Mutating a nanobody against the UPF0102 protein E2O90_08410

The starting design was a 124-residue nanobody that sat with its CDR2 and CDR3 loops against strands and adjoining loops of its target, the alphaproteobacterial UPF0102 protein E2O90_08410. All structures and effects on binding were computed, not measured. Numbering is sequential along each chain and follows no antibody scheme.

Target sequence: MTGRGTHGDRRRQARGRGRRAEALAALFLVCKGYRIVERSFRTRGGEIDIVALRGKTLAMVEVKYRARKADAAWSITPAQRRRIALCARGFIAAHPRFAGHYIRFDAVLMAPWRPPTHLRDAWRC

Starting design: QVQLVESVGGLVQPGDSLRLSCAASGPNFDDLSMAWFRQVPGKEREFVSHIHSDGFILYADSVEGRFTISRDSAKRTVYLQMNTLAPEDTAAYYCAAVRNGEDPVRDPKSYDSWGQGTLVTVSS

Folding the sequences together gives this model.
Amino acid sequence: MTGRGTHGDRRRQARGRGRRAEALAALFLVCKGYRIVERSFRTRGGEIDIVALRGKTLAMVEVKYRARKADAAWSITPAQRRRIALCARGFIAAHPRFAGHYIRFDAVLMAPWRPPTHLRDAWRC
Amino acid sequence: QVQLVESVGGLVQPGDSLRLSCAASGPNFDDLSMAWFRQVPGKEREFVSHIHSDGFILYADSVEGRFTISRDSAKRTVYLQMNTLAPEDTAAYYCAAVRNGEDPVRDPKSYDSWGQGTLVTVSS
């Protein structure tokens, strides 16, 4: 086993929790009738955690995870919103079949003390 | 259902600041997501800001950087601090609430409790 040591283990555990949160968010969306088109879509300018489809709407979903209530208040910064918007344009260019779909920007809030929360139409670009 | 009471608004000059408050009555304040909307006569209500029960915050682009939403659970109150006010901010401001809904956040129809509104006038 490589990656021995306290720092490597913590980083591996943190990445594992992030992947689990995104996976749970995707499952939550499937249970709400969404089809997961893509996960962790990356471009030079950014990343979209989940691209989900329902009807004529493609939801570009940011998954936010908060481990403790005492952590700082959480939001999506203007810089993050711009990067997601740029990445969404790259997604549409790579998937022309969606050119006629409506693009919506959503957040899924994940926390261990509450069920997942889906904030539809959370921001516009 | 909760009852929402906004503070008295006001008449201010361009560049001034004003703080609105919205007191909520009823059970389980910590489960409420709350928002501010504003309306100019003859137009639809416009989304201003939202604070989710989990503390997640959203702003309309037109007010981001100038307005700040916050909440005080002990006082069961949500605030809207409005800085650098301009004549375009003149409107009736409404507080709204919903319990952990998944409806579109920026849509007034997503909220089931509303205050009566308070007028903010920024002189031109």

In CDR2, binder F56 nestled among target K64, W74, S75, I76, A107, L109 and L119, a largely nonpolar patch, while binder I57 paired its backbone with target W74. In CDR3, binder V105 paired likewise with target R120. Binder E102, D103 and the framework residue E64 formed salt bridges with target K32, R120 and R81, respectively. This design was the first lead, and each mutant was built on whichever lead was current.

D103E/R106G lengthened the acid paired with target R120 and removed an arginine lying against target D121 and R124. The mutant's affinity was estimated to be lower than the current lead's. E103 kept the salt bridge, but G106 made no lasting contact. Lost packing or a floppier loop may have been responsible, though neither mutation was tested alone.

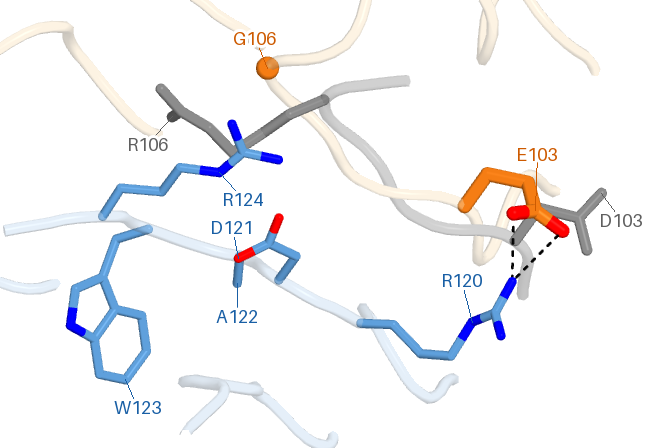
R106G and D103E near target R120, D121 and R124, with old side chains gray, new ones orange and target residues blue. Only one of the repeated predictions is pictured each time, with dashes for its possible hydrogen bonds; the text counts only contacts that most of the models share.

V105Y replaced the valine that touched target L119 and hydrogen-bonded to the backbone of R120. Set against the current lead, its predicted binding was far inferior. No reliable binding pose emerged. Tyrosine was probably too bulky for a site where the two backbones met so closely.

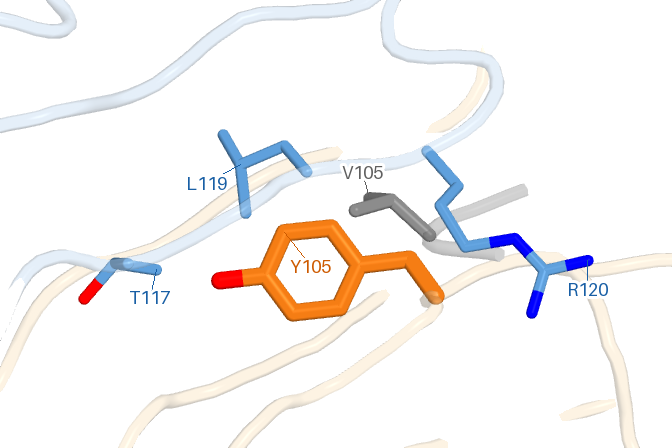
V105Y beside target T117, L119 and R120.

S53N/F56Q changed a serine with no stable target contact and the phenylalanine lying among target W74, L109 and L119. According to the structural model, the pair sharply decreased binding. The nanobody could not be placed with confidence, plausibly in part because polar glutamine suited that greasy patch poorly.

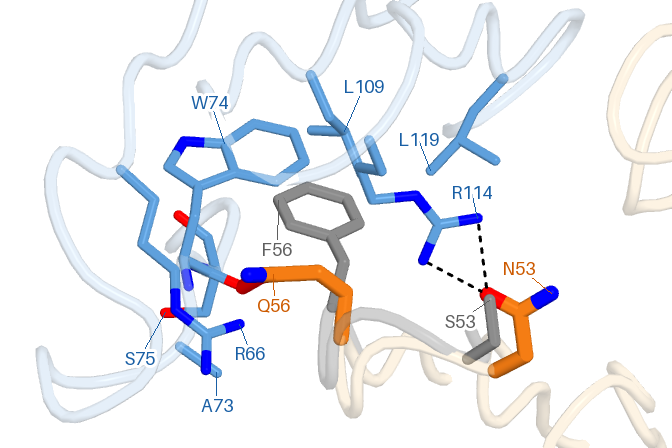
F56Q and S53N with target W74, L109, R114 and L119.

L58F/R106K enlarged the leucine resting on target A122 and put lysine in place of the arginine beside target D121 and R124. After these mutations, the binder was predicted to show a large loss in affinity. Its pose was uncertain, so the contacts could not reveal which change mattered.

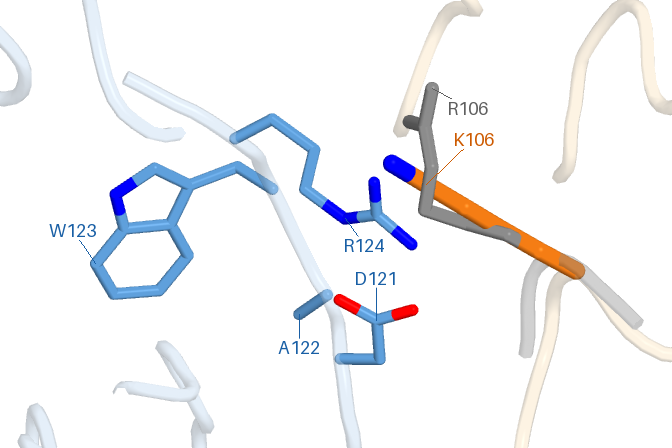
R106K near target D121, A122, W123 and R124.

R106I altered only that arginine, which packed against target D121 and R124 despite sharing the latter's positive charge. Its affinity was estimated to fall below the current lead's. The nanobody adopted a different pose, with I106 against target W74 and A122. This suggested that arginine helped hold the original arrangement, whatever repulsion it felt.

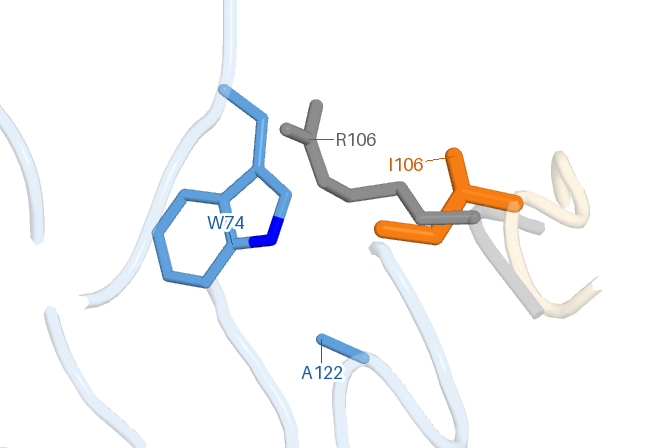
R106I with target W74 and A122, the old binder laid onto the new pose.

F56K put lysine where the ring had met target W74, L109 and L119, close to K64. Compared with the current lead, its modelled binding was much poorer. No convincing pose was found. Burying a positive charge among nonpolar groups, next to a target lysine, was likely costly.

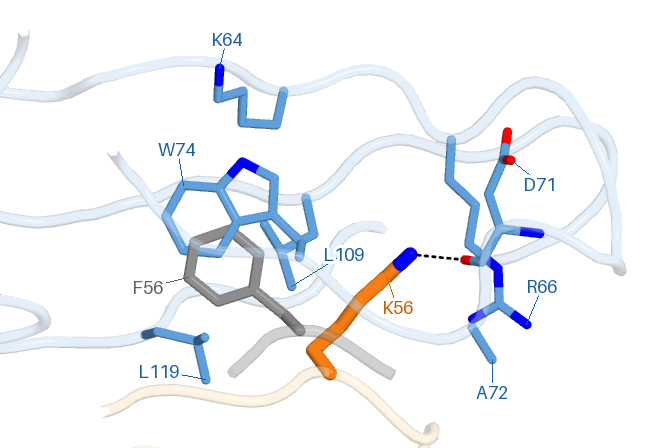
F56K among target K64, W74, L109 and L119.

D54N neutralized an aspartate that formed a salt bridge with target R114 and backbone hydrogen bonds to target R66 and W74. In the model, binding was essentially unaffected, and the mutation was not kept. N54 retained the backbone bonds, and binder S53 gained a hydrogen bond to target R114. The lost salt bridge was apparently dispensable or compensated.

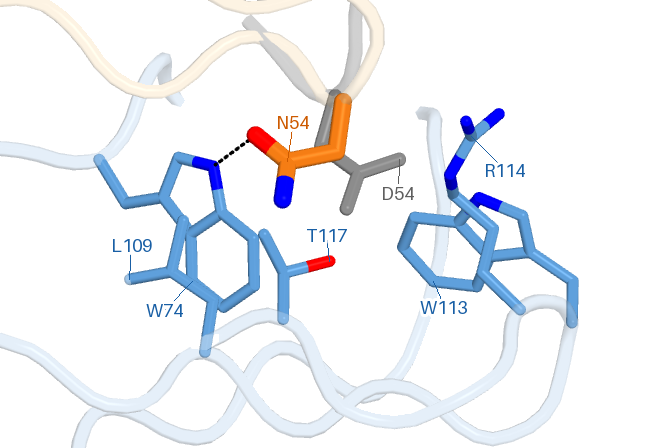
D54N near target W74, R114 and T117.

F56R placed arginine at the ring's site among target W74, I76, L109 and L119. After this mutation, the binder was expected to lose much of its affinity. It had no dependable pose. Although arginine ends in a flat group, its charge probably made it a poor substitute for phenylalanine.

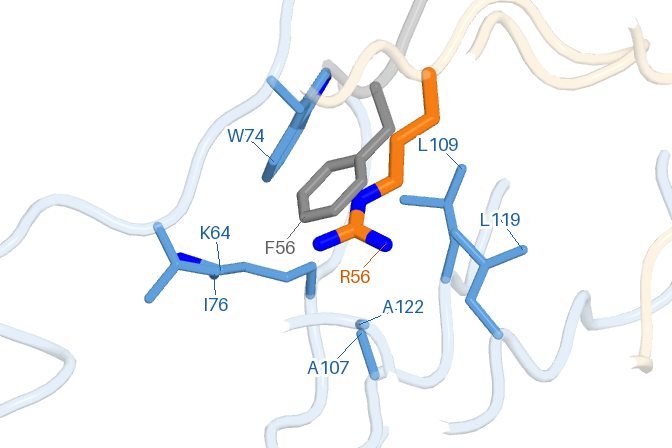
F56R with target K64, W74, I76, L109 and L119.

E102D shortened the glutamate that bridged to target K32, touched H118 and made a backbone hydrogen bond to R120. Its affinity was estimated to be higher than the current lead's, and it became the new lead. D102 kept the salt bridge and backbone bond while giving up the packing on target H118. A shorter acid may have held the same partners with less flexibility, but no new contact explained the gain.

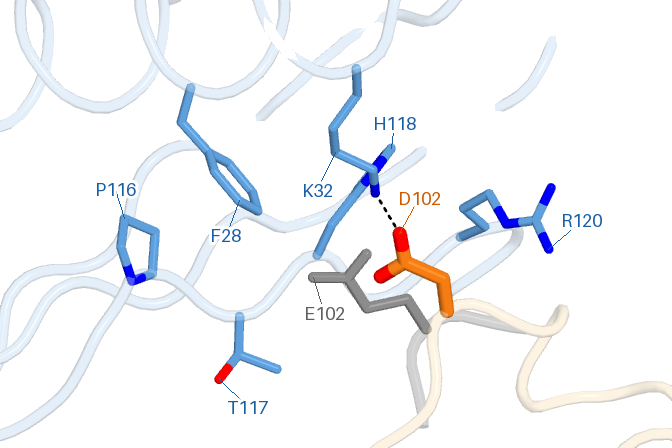
E102D beside target K32, H118 and R120.

H52W/G55W replaced a histidine lying on target L109, T117 and L119 and a glycine that only grazed target R66, A73 and W74. Against the current lead, its computed binding was inferior. Both tryptophans reached target L109, but binder D54 traded its salt bridge with target R114 for one with R66 and lost a backbone bond. The added bulk may have displaced CDR2.

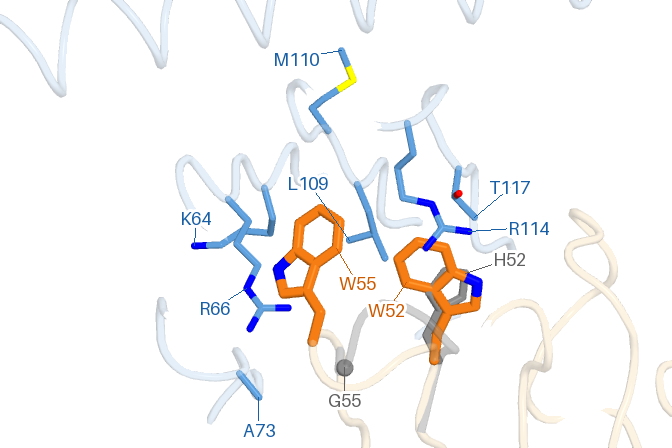
G55W and H52W with target K64, R66, L109, R114 and T117.

H52F/I57Y changed the same histidine and the isoleucine whose backbone paired with target W74. According to the model, these mutations greatly weakened binding. The pose was too uncertain to interpret, leaving it unclear whether one new ring or both fitted badly.

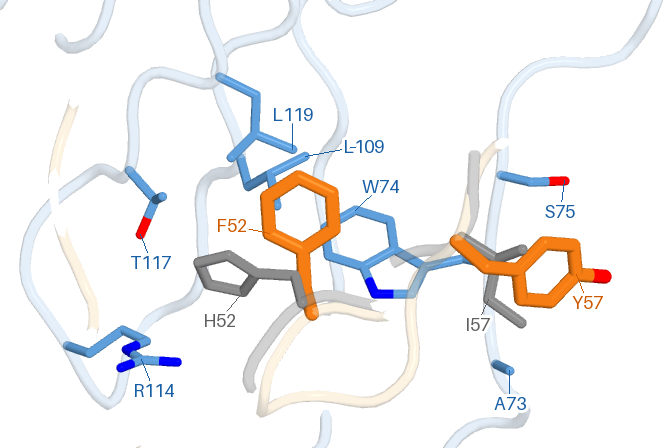
H52F and I57Y laid onto the earlier design's pose, near target W74, L109 and T117.

D54S/D103I removed the acids that formed salt bridges with target R114 and R120. Afterwards the binder showed a predicted gain in affinity, and both mutations joined E102D in the current lead. S54 added a hydrogen bond to target W74, and I103 paired its backbone with target H118 and R120. Binder S53 and D102 picked up target R114 and R120, respectively. Fuller backbone pairing plausibly helped, though neither mutation could be credited alone.

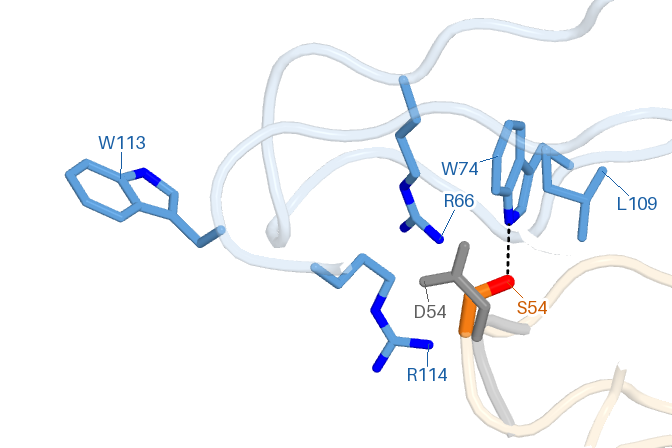
D54S near target R66, W74 and R114.

F56Y/L58R added a hydroxyl to the ring in the nonpolar patch and replaced the leucine on target A122. The mutant's affinity was estimated to be far below the current lead's. Y56 no longer reached target K64 or I76. R58 hydrogen-bonded to the backbone of target A122 but lay close to target R81. Charge repulsion and an awkwardly placed hydroxyl were both possible causes.

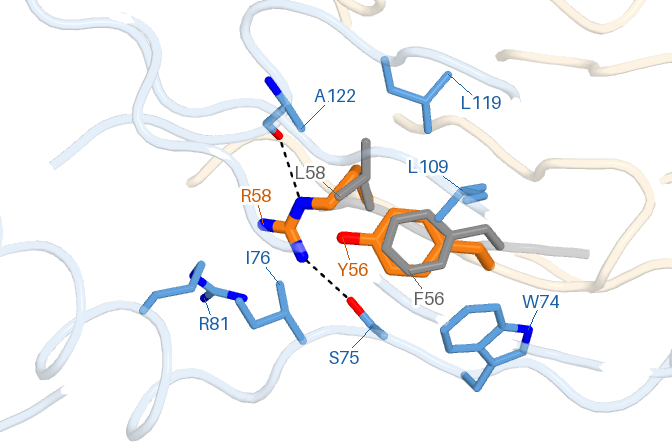
F56Y and L58R with target W74, I76, R81 and A122.

D102Q/R106T removed the acid bridging to target K32 and R120, along with the arginine against target D121 and R124. Beside the current lead, its predicted binding was much worse. The model settled on no trustworthy pose, perhaps because CDR3 had lost anchors at both ends of its contact stretch.

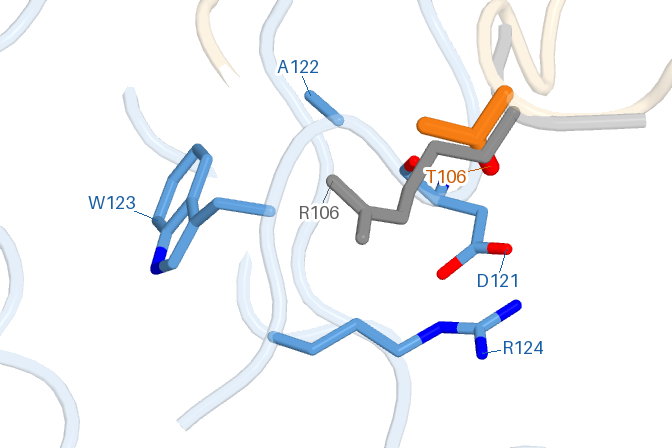
R106T laid onto the earlier design's pose, near target D121 and R124.

F56L/P104N put leucine into the patch around target W74 and L109 and replaced a proline resting on target R120. According to the structural model, the pair increased binding, and both mutations were carried forward. L56 touched only target W74, S75 and L109, while binder H52 gained contact with target L119. N104 stayed against target R120. Leucine preserved the site's nonpolar character, and removing proline may have relaxed CDR3, but the contacts did not clearly explain the gain.

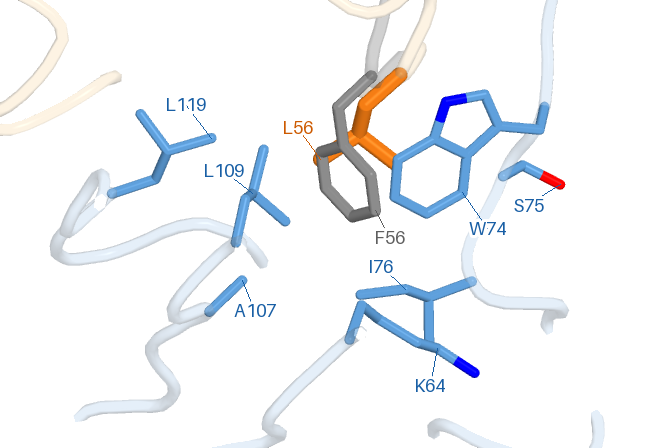
F56L among target W74, S75, L109 and L119.

I57L/R99Y changed the isoleucine that touched target A73 and paired with W74, plus an arginine with no persistent target contact. After these mutations, predicted affinity was about level with the current lead's, and neither was kept. L57 reproduced the old contacts and Y99 stayed uninvolved, suggesting that position 57 worked largely through its backbone.

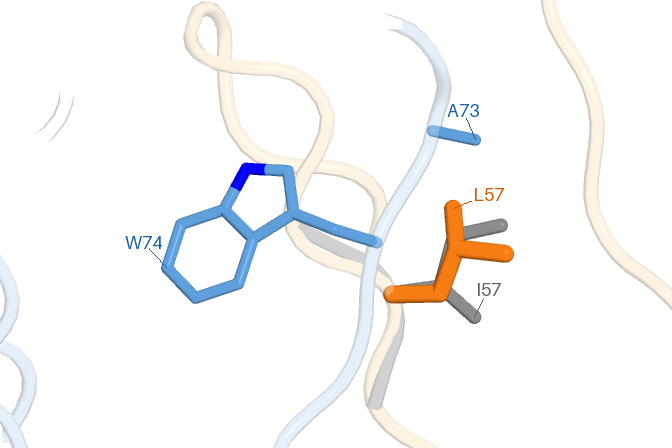
I57L beside target A73 and W74.

G55I/L56Y enlarged the glycine now paired with the backbone of target W74 and the leucine on target W74, S75 and L109. Its estimated affinity was lower than the current lead's. I55 reached target R66 and Y56 spread across more of the patch, but binder S54 lost its backbone bond to target W74 and binder H52 left target L119. Crowding in CDR2 may have outweighed the extra packing.

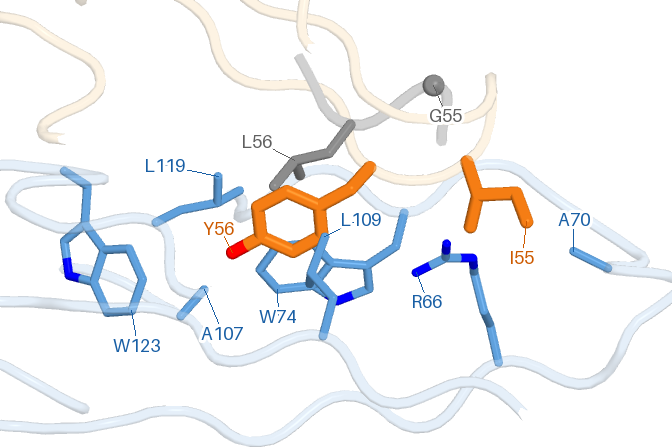
L56Y and G55I with target R66, W74, L109 and L119.

L58V/R106H shortened the leucine on target A122 and replaced an arginine that by now formed a salt bridge with target D121, hydrogen-bonded to the backbones of D121 and A122, and touched W123 and R124. Set against the current lead, its modelled binding was inferior. V58 scarcely reached target A122, and H106 lost the salt bridge and the contacts with target A122 and W123. Both side chains were probably too short.

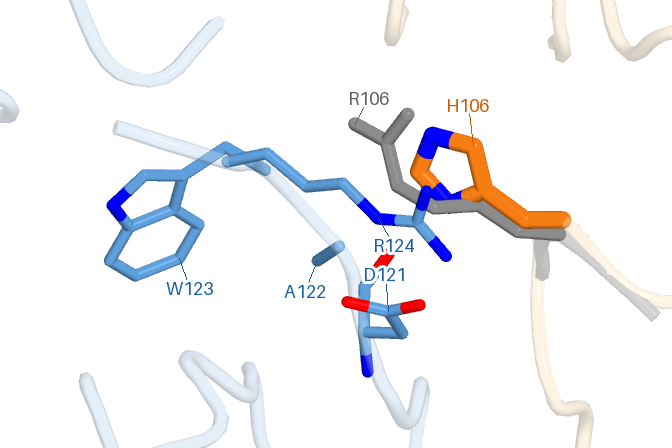
R106H near target D121, A122, W123 and R124.

The best design overall carried D54S/F56L/E102D/D103I/P104N. It was predicted to bind far better than the starting design, with a confidently modelled interface.

Final design: QVQLVESVGGLVQPGDSLRLSCAASGPNFDDLSMAWFRQVPGKEREFVSHIHSSGLILYADSVEGRFTISRDSAKRTVYLQMNTLAPEDTAAYYCAAVRNGDINVRDPKSYDSWGQGTLVTVSS

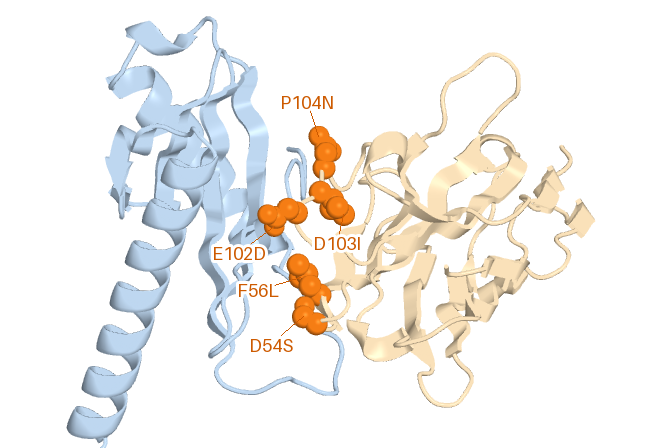
The whole final complex, with the target pale blue, the binder pale orange and side chains that differ from the start as orange spheres.

The predictions favored a binder that paired backbones with this target in two places: binder G55 and I57 with target W74, and binder I103 and V105 with the target stretch from H118 to R120. Around these, they favored nonpolar side chains, with leucine or phenylalanine at binder position 56, leucine at 58 and valine at 105, and histidine at 52 covering target L109, T117 and L119. The charges that remained were binder D102 facing target K32, binder R106 facing target D121, and the untested binder E64 facing target R81. Acids at binder positions 54 and 103 appeared unnecessary.

The clearest things to avoid in the binder were a positive charge at 56, tyrosine at 105 and replacement of R106, since every mutant lacking that arginine was predicted to bind less well. With less certainty, because these mutations came in pairs, the predictions also disfavored glutamine or tyrosine at 56, phenylalanine, arginine or valine at 58, and added bulk at 52 and 55.